Antibody Fv variants against a Clostridium KOW domain-containing protein

Target, a KOW domain-containing protein from Clostridium: MKVGDKIWLRKYIGRSGHIIETTIKSIGRKYITVECLPKKKFYIENLQQKDGCGISDFLIRDIKQYVEREKRRKKVNKLLRFNWKRLNADDLEQILNILSNYKEEN

Starting Fv: VH: EVQLVQSGAEVKKPGSSVKVSCKASGGSLRYSNISWVRQAPGQGLEWMGGIIILIRNTNYAQKFQGRVTITADESTSTAYMELSSLRSEDTAVYYCARLSIRPDDDVVSWGQGTLVTVSS VL: NFMLTQPHSVSESPGKTVTISCTRSSGSIRDDDVYWYQQRPGSAPTTVIYRNDQRPSGVPDRFSGSIDSSSNSASLTISGLKTEDEADYYCQSDTDDGTIEVFGGGTKLTVL

Modelled complex:
Amino acid sequence: MKVGDKIWLRKYIGRSGHIIETTIKSIGRKYITVECLPKKKFYIENLQQKDGCGISDFLIRDIKQYVEREKRRKKVNKLLRFNWKRLNADDLEQILNILSNYKEEN
Amino acid sequence: EVQLVQSGAEVKKPGSSVKVSCKASGGSLRYSNISWVRQAPGQGLEWMGGIIILIRNTNYAQKFQGRVTITADESTSTAYMELSSLRSEDTAVYYCARLSIRPDDDVVSWGQGTLVTVSS
Amino acid sequence: NFMLTQPHSVSESPGKTVTISCTRSSGSIRDDDVYWYQQRPGSAPTTVIYRNDQRPSGVPDRFSGSIDSSSNSASLTISGLKTEDEADYYCQSDTDDGTIEVFGGGTKLTVL
Repeated sequence: MKVGDKIWLRKYIGRSGHIIETTIKSIGRKYITVECLPKKKFYIENLQQKDGCGISDFLIRDIKQYVEREKRRKKVNKLLRFNWKRLNADDLEQILNILSNYKEEN
Repeated sequence: EVQLVQSGAEVKKPGSSVKVSCKASGGSLRYSNISWVRQAPGQGLEWMGGIIILIRNTNYAQKFQGRVTITADESTSTAYMELSSLRSEDTAVYYCARLSIRPDDDVVSWGQGTLVTVSS
Repeated sequence: NFMLTQPHSVSESPGKTVTISCTRSSGSIRDDDVYWYQQRPGSAPTTVIYRNDQRPSGVPDRFSGSIDSSSNSASLTISGLKTEDEADYYCQSDTDDGTIEVFGGGTKLTVL
């Protein structure tokens, strides 16, 4: 990661988030700035805005990975809104079996 | 609490080079900025440059550009500053200073200093 | 790029209060965090204020930092002065682009 590298800004305008392609303008000892928003500082370590409050802007290095994660999150939210009471006992038992494997991955 | 221990005092001839080390104990340098700051006798603090270990980003003061090289070795938790083409006015105490790049960890820690004397 | 200007020296009696100024020549003092370092004779600097007004663990609460946008300056205030406070004090901030660390010229505090 160096000055001039391509990077993406997730910027919130009200409740809407937008992804803006930009470049790294400066790298200080704790913060990064970007060309499209040169006065706003972002932490080098986690790419979150400095002094963020509520819905905060952040930087994205790997846009493909970010988009994939967002697609997965939307799928999970769809599952969380699903009416689980409509499943029969056999289907519920299969789901419970899958869930039991989760704690054994260590 | 990361503590910084620097290499010992050195006496050098004009035109030679010096390499000062700065070793972290009690932690890793991976999430650190290491700055190098010198102080000539009776003078103030003068920033020379720094390195962000995680991303290998270096910044150098213009005065030292071309003469200073700052590096780090994560496996030994040690940062280095090398100053070449030494002159008598490079006689100073050389400090390393650490600032974490992590949010909520903002205290700067200083090494004990390394006296470099440049004389013929 | 900017300079940080400090008085060369200040003095005050034990038990009194002293303020050391740090004036930024261009850009806003609020744009970049200000640090204060204490250096006793023969010793390495130590941090007494970070992020404008925060004290590290172990720094007495008689040390305080502040920012004044109208004068474009930072201040280190030491109340209840003790003889052990006799030292050089430096302010420090980064340039607007964050690539350069700027130190003030330093202030010698004498406690008489």

The site lay mostly in the target's loops. Target Arg29, Lys30, Lys39, Lys41 and Lys50 presented positive charges to acidic antibody side chains, while target Met1, Ile27, Tyr43, Ile44 and Glu45 lay against the heavy chain. Antibody residues are marked heavy or light, and numbering is sequential along each chain. Every structure here was computed, and each effect on binding was predicted from the modelled interface rather than measured.

Round 1. As far as predicted binding went, mutating heavy asparagine 57 to valine was neutral. Both side chains rested against target Ile27 from CDR-H2, so the amide seemed dispensable for that contact. The starting design remained the current lead.

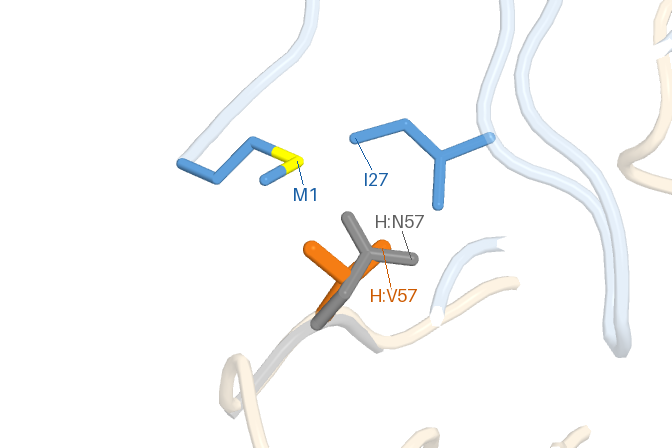
Heavy asparagine 57 to valine beside target Met1 and Ile27, with the old side chain gray, the new one orange and target residues blue. Dashes in these pictures mark polar contacts in a single prediction; the text counts only contacts that most of the models share.

Round 2. Next came heavy proline 103 to arginine, which left predicted binding about the same. In CDR-H3, the proline had touched target Tyr43 and Glu45. The arginine kept the first contact and made a backbone hydrogen bond to Glu45, which also gained a salt bridge from heavy Arg102. The added polar contacts brought no clear benefit, and proline stayed.

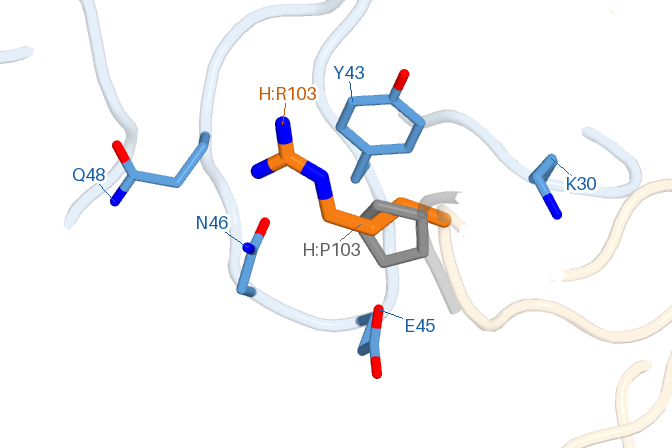
Heavy proline 103 to arginine, with target Tyr43, Glu45 and nearby residues.

Round 3. With heavy asparagine 33 to serine and light glutamate 101 to aspartate, predicted affinity was improved. The CDR-H1 serine lay against target Arg29, as the asparagine had, and added a hydrogen bond to its backbone. The shorter acid in CDR-L3 lost its salt bridge to Arg29, while elsewhere light Arg51 paired with target Asp51. The serine looked the likelier source of the gain, though this round could not separate the two. Both mutations entered the current lead.

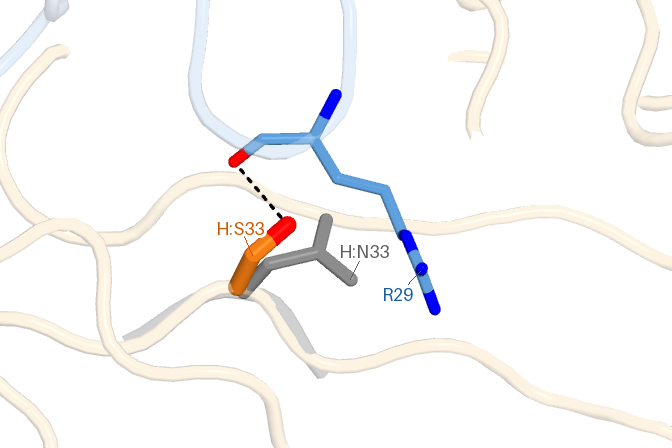
Heavy asparagine 33 to serine, with target Arg29.

Round 4. The variant carrying light aspartate 31 to serine and light aspartate 32 to asparagine was predicted to bind more weakly than the current lead. In CDR-L1, light position 31 kept its backbone hydrogen bond to target Lys41, but light position 32 traded a salt bridge with that lysine for a hydrogen bond. Light Asp96 also lost contacts. Removing negative charge beside a basic patch probably accounted for the decline, and the pair was dropped.

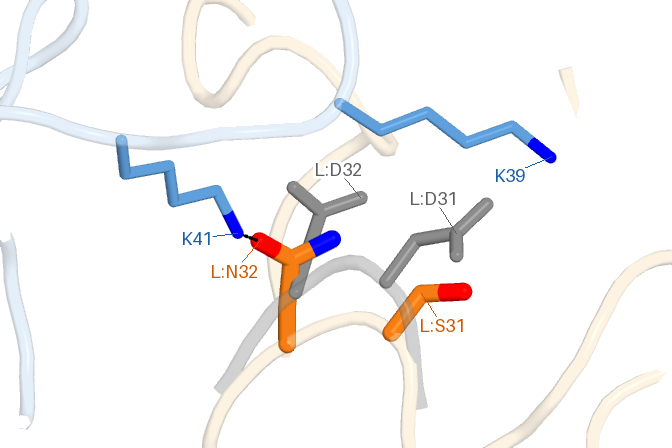
Light aspartate 31 to serine and aspartate 32 to asparagine, with target Lys39 and Lys41.

Round 5. For modelled binding, heavy isoleucine 52 to valine was beneficial. Either residue touched target Ile44 from CDR-H2. With valine, heavy Asn59 regained a hydrogen bond to the backbone of target Ile27 and heavy Pro103 returned to target Glu45, although light Arg51 and light Asp96 lost contacts. Trimming a methyl group may have let the heavy chain settle more comfortably. Valine joined the current lead.

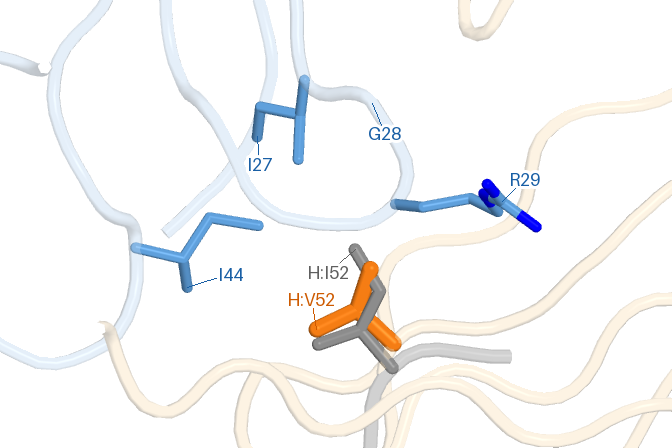
Heavy isoleucine 52 to valine, with target Ile27, Gly28, Arg29 and Ile44.

Round 6. This round paired heavy asparagine 57 to tyrosine with light aspartate 33 to glycine, and together they hurt predicted binding. The tyrosine kept the contact with target Ile27 and also reached target Lys2 and Val3, while the glycine gave up a salt bridge to target Lys50. The lost charge pair may have outweighed the broader contact, but neither mutation was tested alone. Neither was kept.

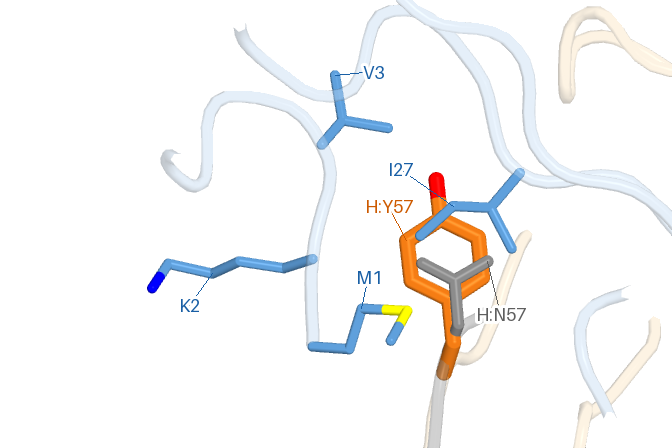
Heavy asparagine 57 to tyrosine, with target Met1, Lys2, Val3 and Ile27.

Round 7. With heavy serine 35 to proline and heavy leucine 99 to tryptophan, computed affinity was compromised. The serine had only grazed target Arg29, and the proline made no lasting contact. The leucine had lain against both target Arg29 and Lys30, whereas the tryptophan met only Arg29. Either the ring's bulk or proline's constraint on the backbone could have been responsible, and both were discarded.

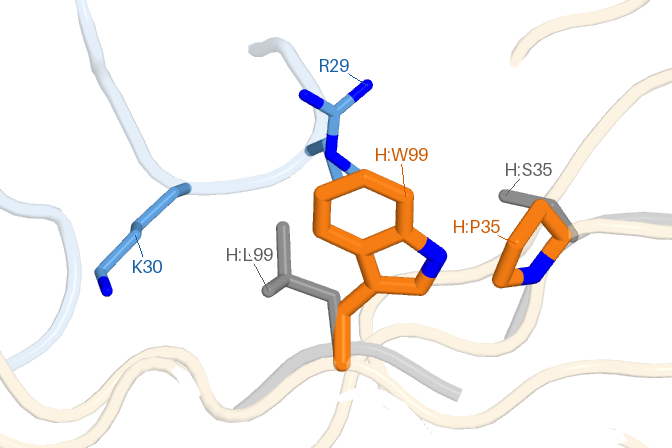
Heavy leucine 99 to tryptophan and serine 35 to proline, with target Arg29 and Lys30.

Round 8. Heavy isoleucine 101 to arginine gave a binder expected to hold the target more weakly than the current lead. The isoleucine had touched target Glu45; the arginine formed a salt bridge with it and reached target Ile44. However, heavy Ile55 came away from target Met1 and Ile44, and heavy Pro103 from Glu45. The long side chain seemed to unsettle its neighbors, and isoleucine stayed.

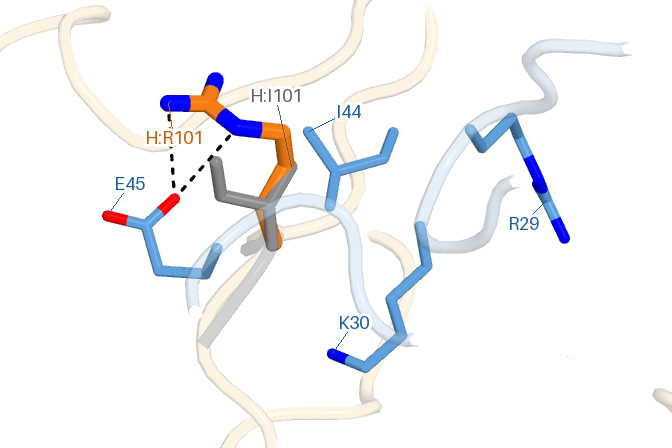
Heavy isoleucine 101 to arginine, with target Arg29, Lys30, Ile44 and Glu45.

Round 9. In terms of predicted binding, heavy aspartate 106 to tyrosine was detrimental. A salt bridge to target Lys30 gave way to ring contacts with target Lys30, Tyr31 and Tyr43. Heavy Ser100, Arg102 and Asp105 all lost their backbone hydrogen bonds to that lysine, suggesting that the aspartate had held it in place within CDR-H3. Aspartate was retained.

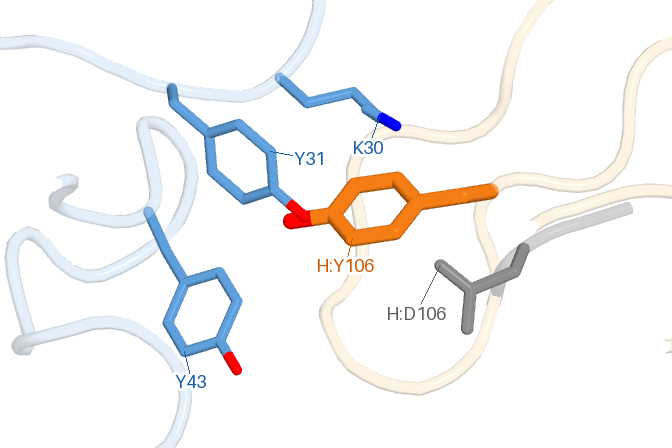
Heavy aspartate 106 to tyrosine, with target Lys30, Tyr31 and Tyr43.

Round 10. Then came heavy serine 100 to asparagine, which made little difference to modelled binding. Both residues hydrogen bonded to target Lys30 through the backbone, which probably explained why the swap was tolerated. The current lead kept serine.

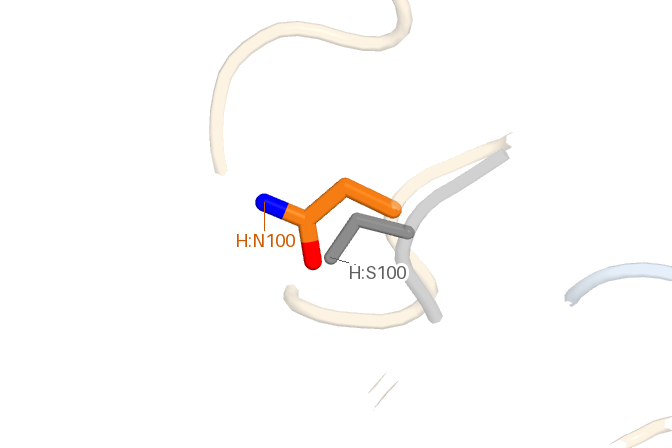
Close-up of heavy serine 100 to asparagine.

Round 11. With heavy tyrosine 31 to phenylalanine and light aspartate 94 to phenylalanine, predicted affinity was severely compromised. The heavy-chain ring still lay against target Glu45. In CDR-L3, phenylalanine touched target Arg29 but could not replace the aspartate's salt bridge, and new hydrogen bonds to Arg29 from other residues did not rescue the variant. Loss of the acid was the more plausible cause, though it was not isolated. Both mutations were dropped.

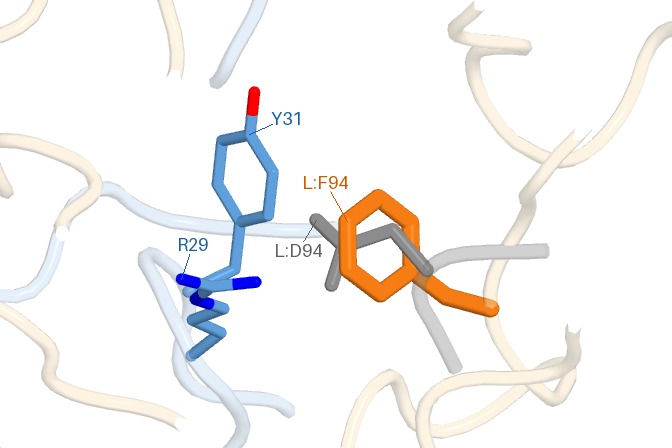
Light aspartate 94 to phenylalanine, with target Arg29 and Tyr31.

Round 12. The heavy serine 33 to leucine variant was predicted to bind far more weakly than the current lead. The serine had sat against target Arg29 and hydrogen bonded to its backbone. The variant could not be placed reliably on the target, so its contacts were unknown. A larger side chain with no hydrogen-bonding group presumably suited this spot poorly, and serine stayed.

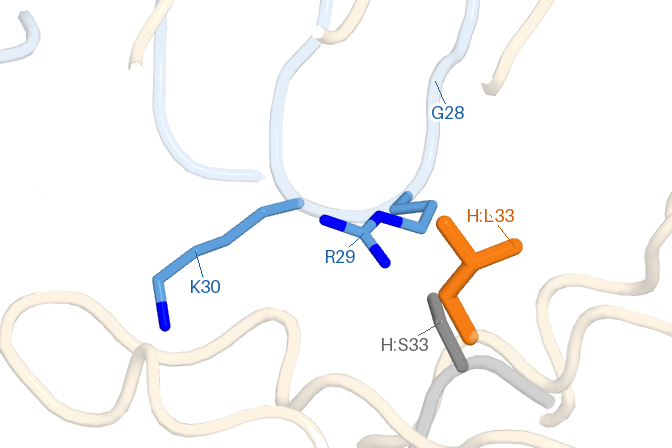
Heavy serine 33 to leucine, laid onto the earlier design's pose, with target Gly28, Arg29 and Lys30.

Round 13. As far as computed binding went, returning light aspartate 101 to glutamate was beneficial. The aspartate had made no stable contact, whereas glutamate, one methylene longer, lay along target Arg29 and formed a salt bridge with it. Light Gln92 also gained a hydrogen bond to Arg29, and light Asp96 replaced light Asp31 as the partner of target Lys39. Glutamate entered the current lead. The result also pointed to heavy Ser33 as the source of the gain in round 3.

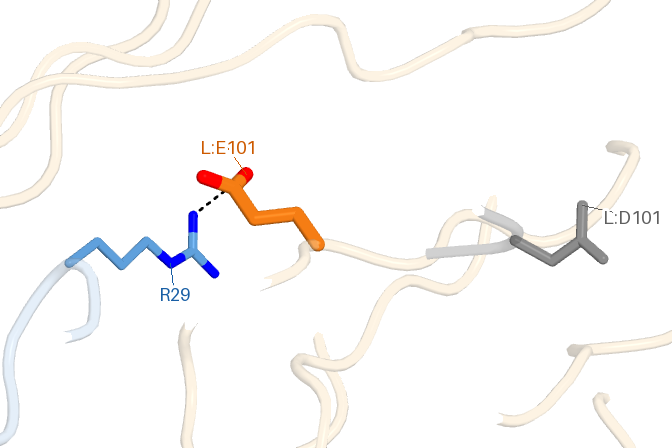
Light aspartate 101 to glutamate beside target Arg29, with the old binder laid onto the new pose.

Round 14. This round took heavy leucine 99 to aspartate, which hurt predicted binding. The leucine's nonpolar contacts with target Arg29 and Lys30 became salt bridges, but heavy Arg102 lost its backbone hydrogen bond to Lys30 and light Gln92 its bond to Arg29. Both target residues already had acidic partners, so another charge may not have repaid the cost of shedding its water. Leucine was retained.

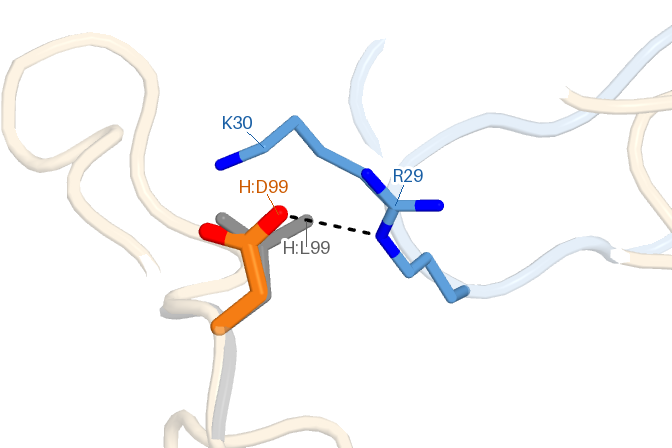
Heavy leucine 99 to aspartate, with target Arg29 and Lys30.

Round 15. With light tyrosine 35 to glycine, predicted affinity was essentially unaltered. The tyrosine had only brushed target Arg29 and the glycine made no persistent contact, so the ring apparently added little to the interface. The mutation was not carried forward.

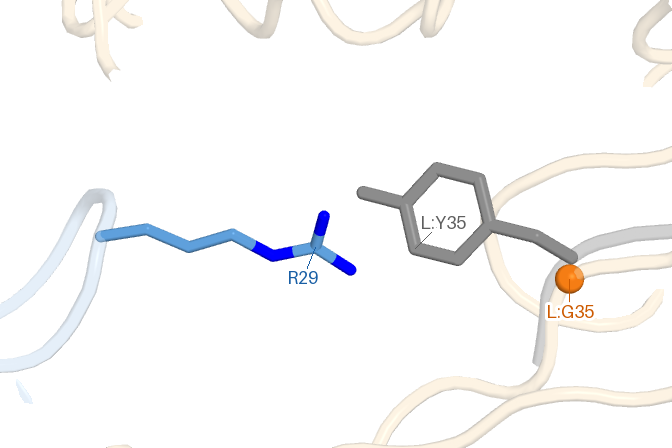
Light tyrosine 35 to glycine, with target Arg29.

The best design overall was the one from round 13: VH: EVQLVQSGAEVKKPGSSVKVSCKASGGSLRYSSISWVRQAPGQGLEWMGGIVILIRNTNYAQKFQGRVTITADESTSTAYMELSSLRSEDTAVYYCARLSIRPDDDVVSWGQGTLVTVSS VL: NFMLTQPHSVSESPGKTVTISCTRSSGSIRDDDVYWYQQRPGSAPTTVIYRNDQRPSGVPDRFSGSIDSSSNSASLTISGLKTEDEADYYCQSDTDDGTIEVFGGGTKLTVL

It differed from the start by heavy asparagine 33 to serine and heavy isoleucine 52 to valine. Its predicted binding was far better than the start's, and its interface was modelled with moderate confidence.

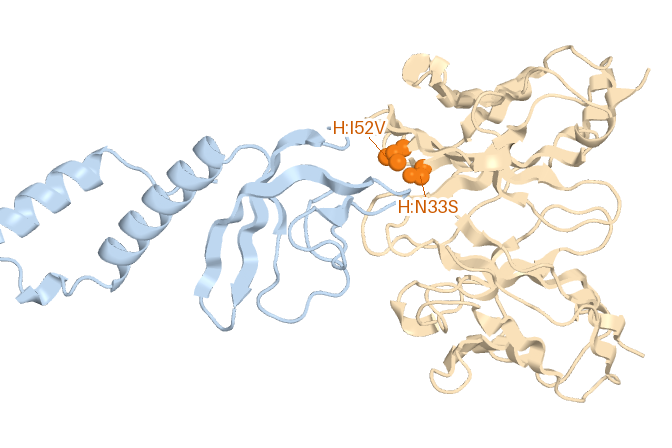
The whole final complex, with the target pale blue, the binder pale orange and the side chains that differ from the start as orange spheres.

Overall, the predictions favored a binder built around target Arg29 and Lys30. Arg29 was best served by a small hydrogen-bonding serine at heavy 33, the reach of glutamate at light 101 and probably aspartate at light 94. Lys30 called for aspartate at heavy 106 alongside the CDR-H3 backbone, with leucine at heavy 99 lying against both basic residues. Valine at heavy 52 and isoleucine at heavy 101 suited the surface around target Ile44 and Glu45, and paired mutations suggested keeping the CDR-L1 acids opposite target Lys41 and Lys50. The predictions disfavored bulk at heavy 33, removal of salt-bridging acids, and the charged replacements tried at heavy 99 and 101, even though those formed new salt bridges.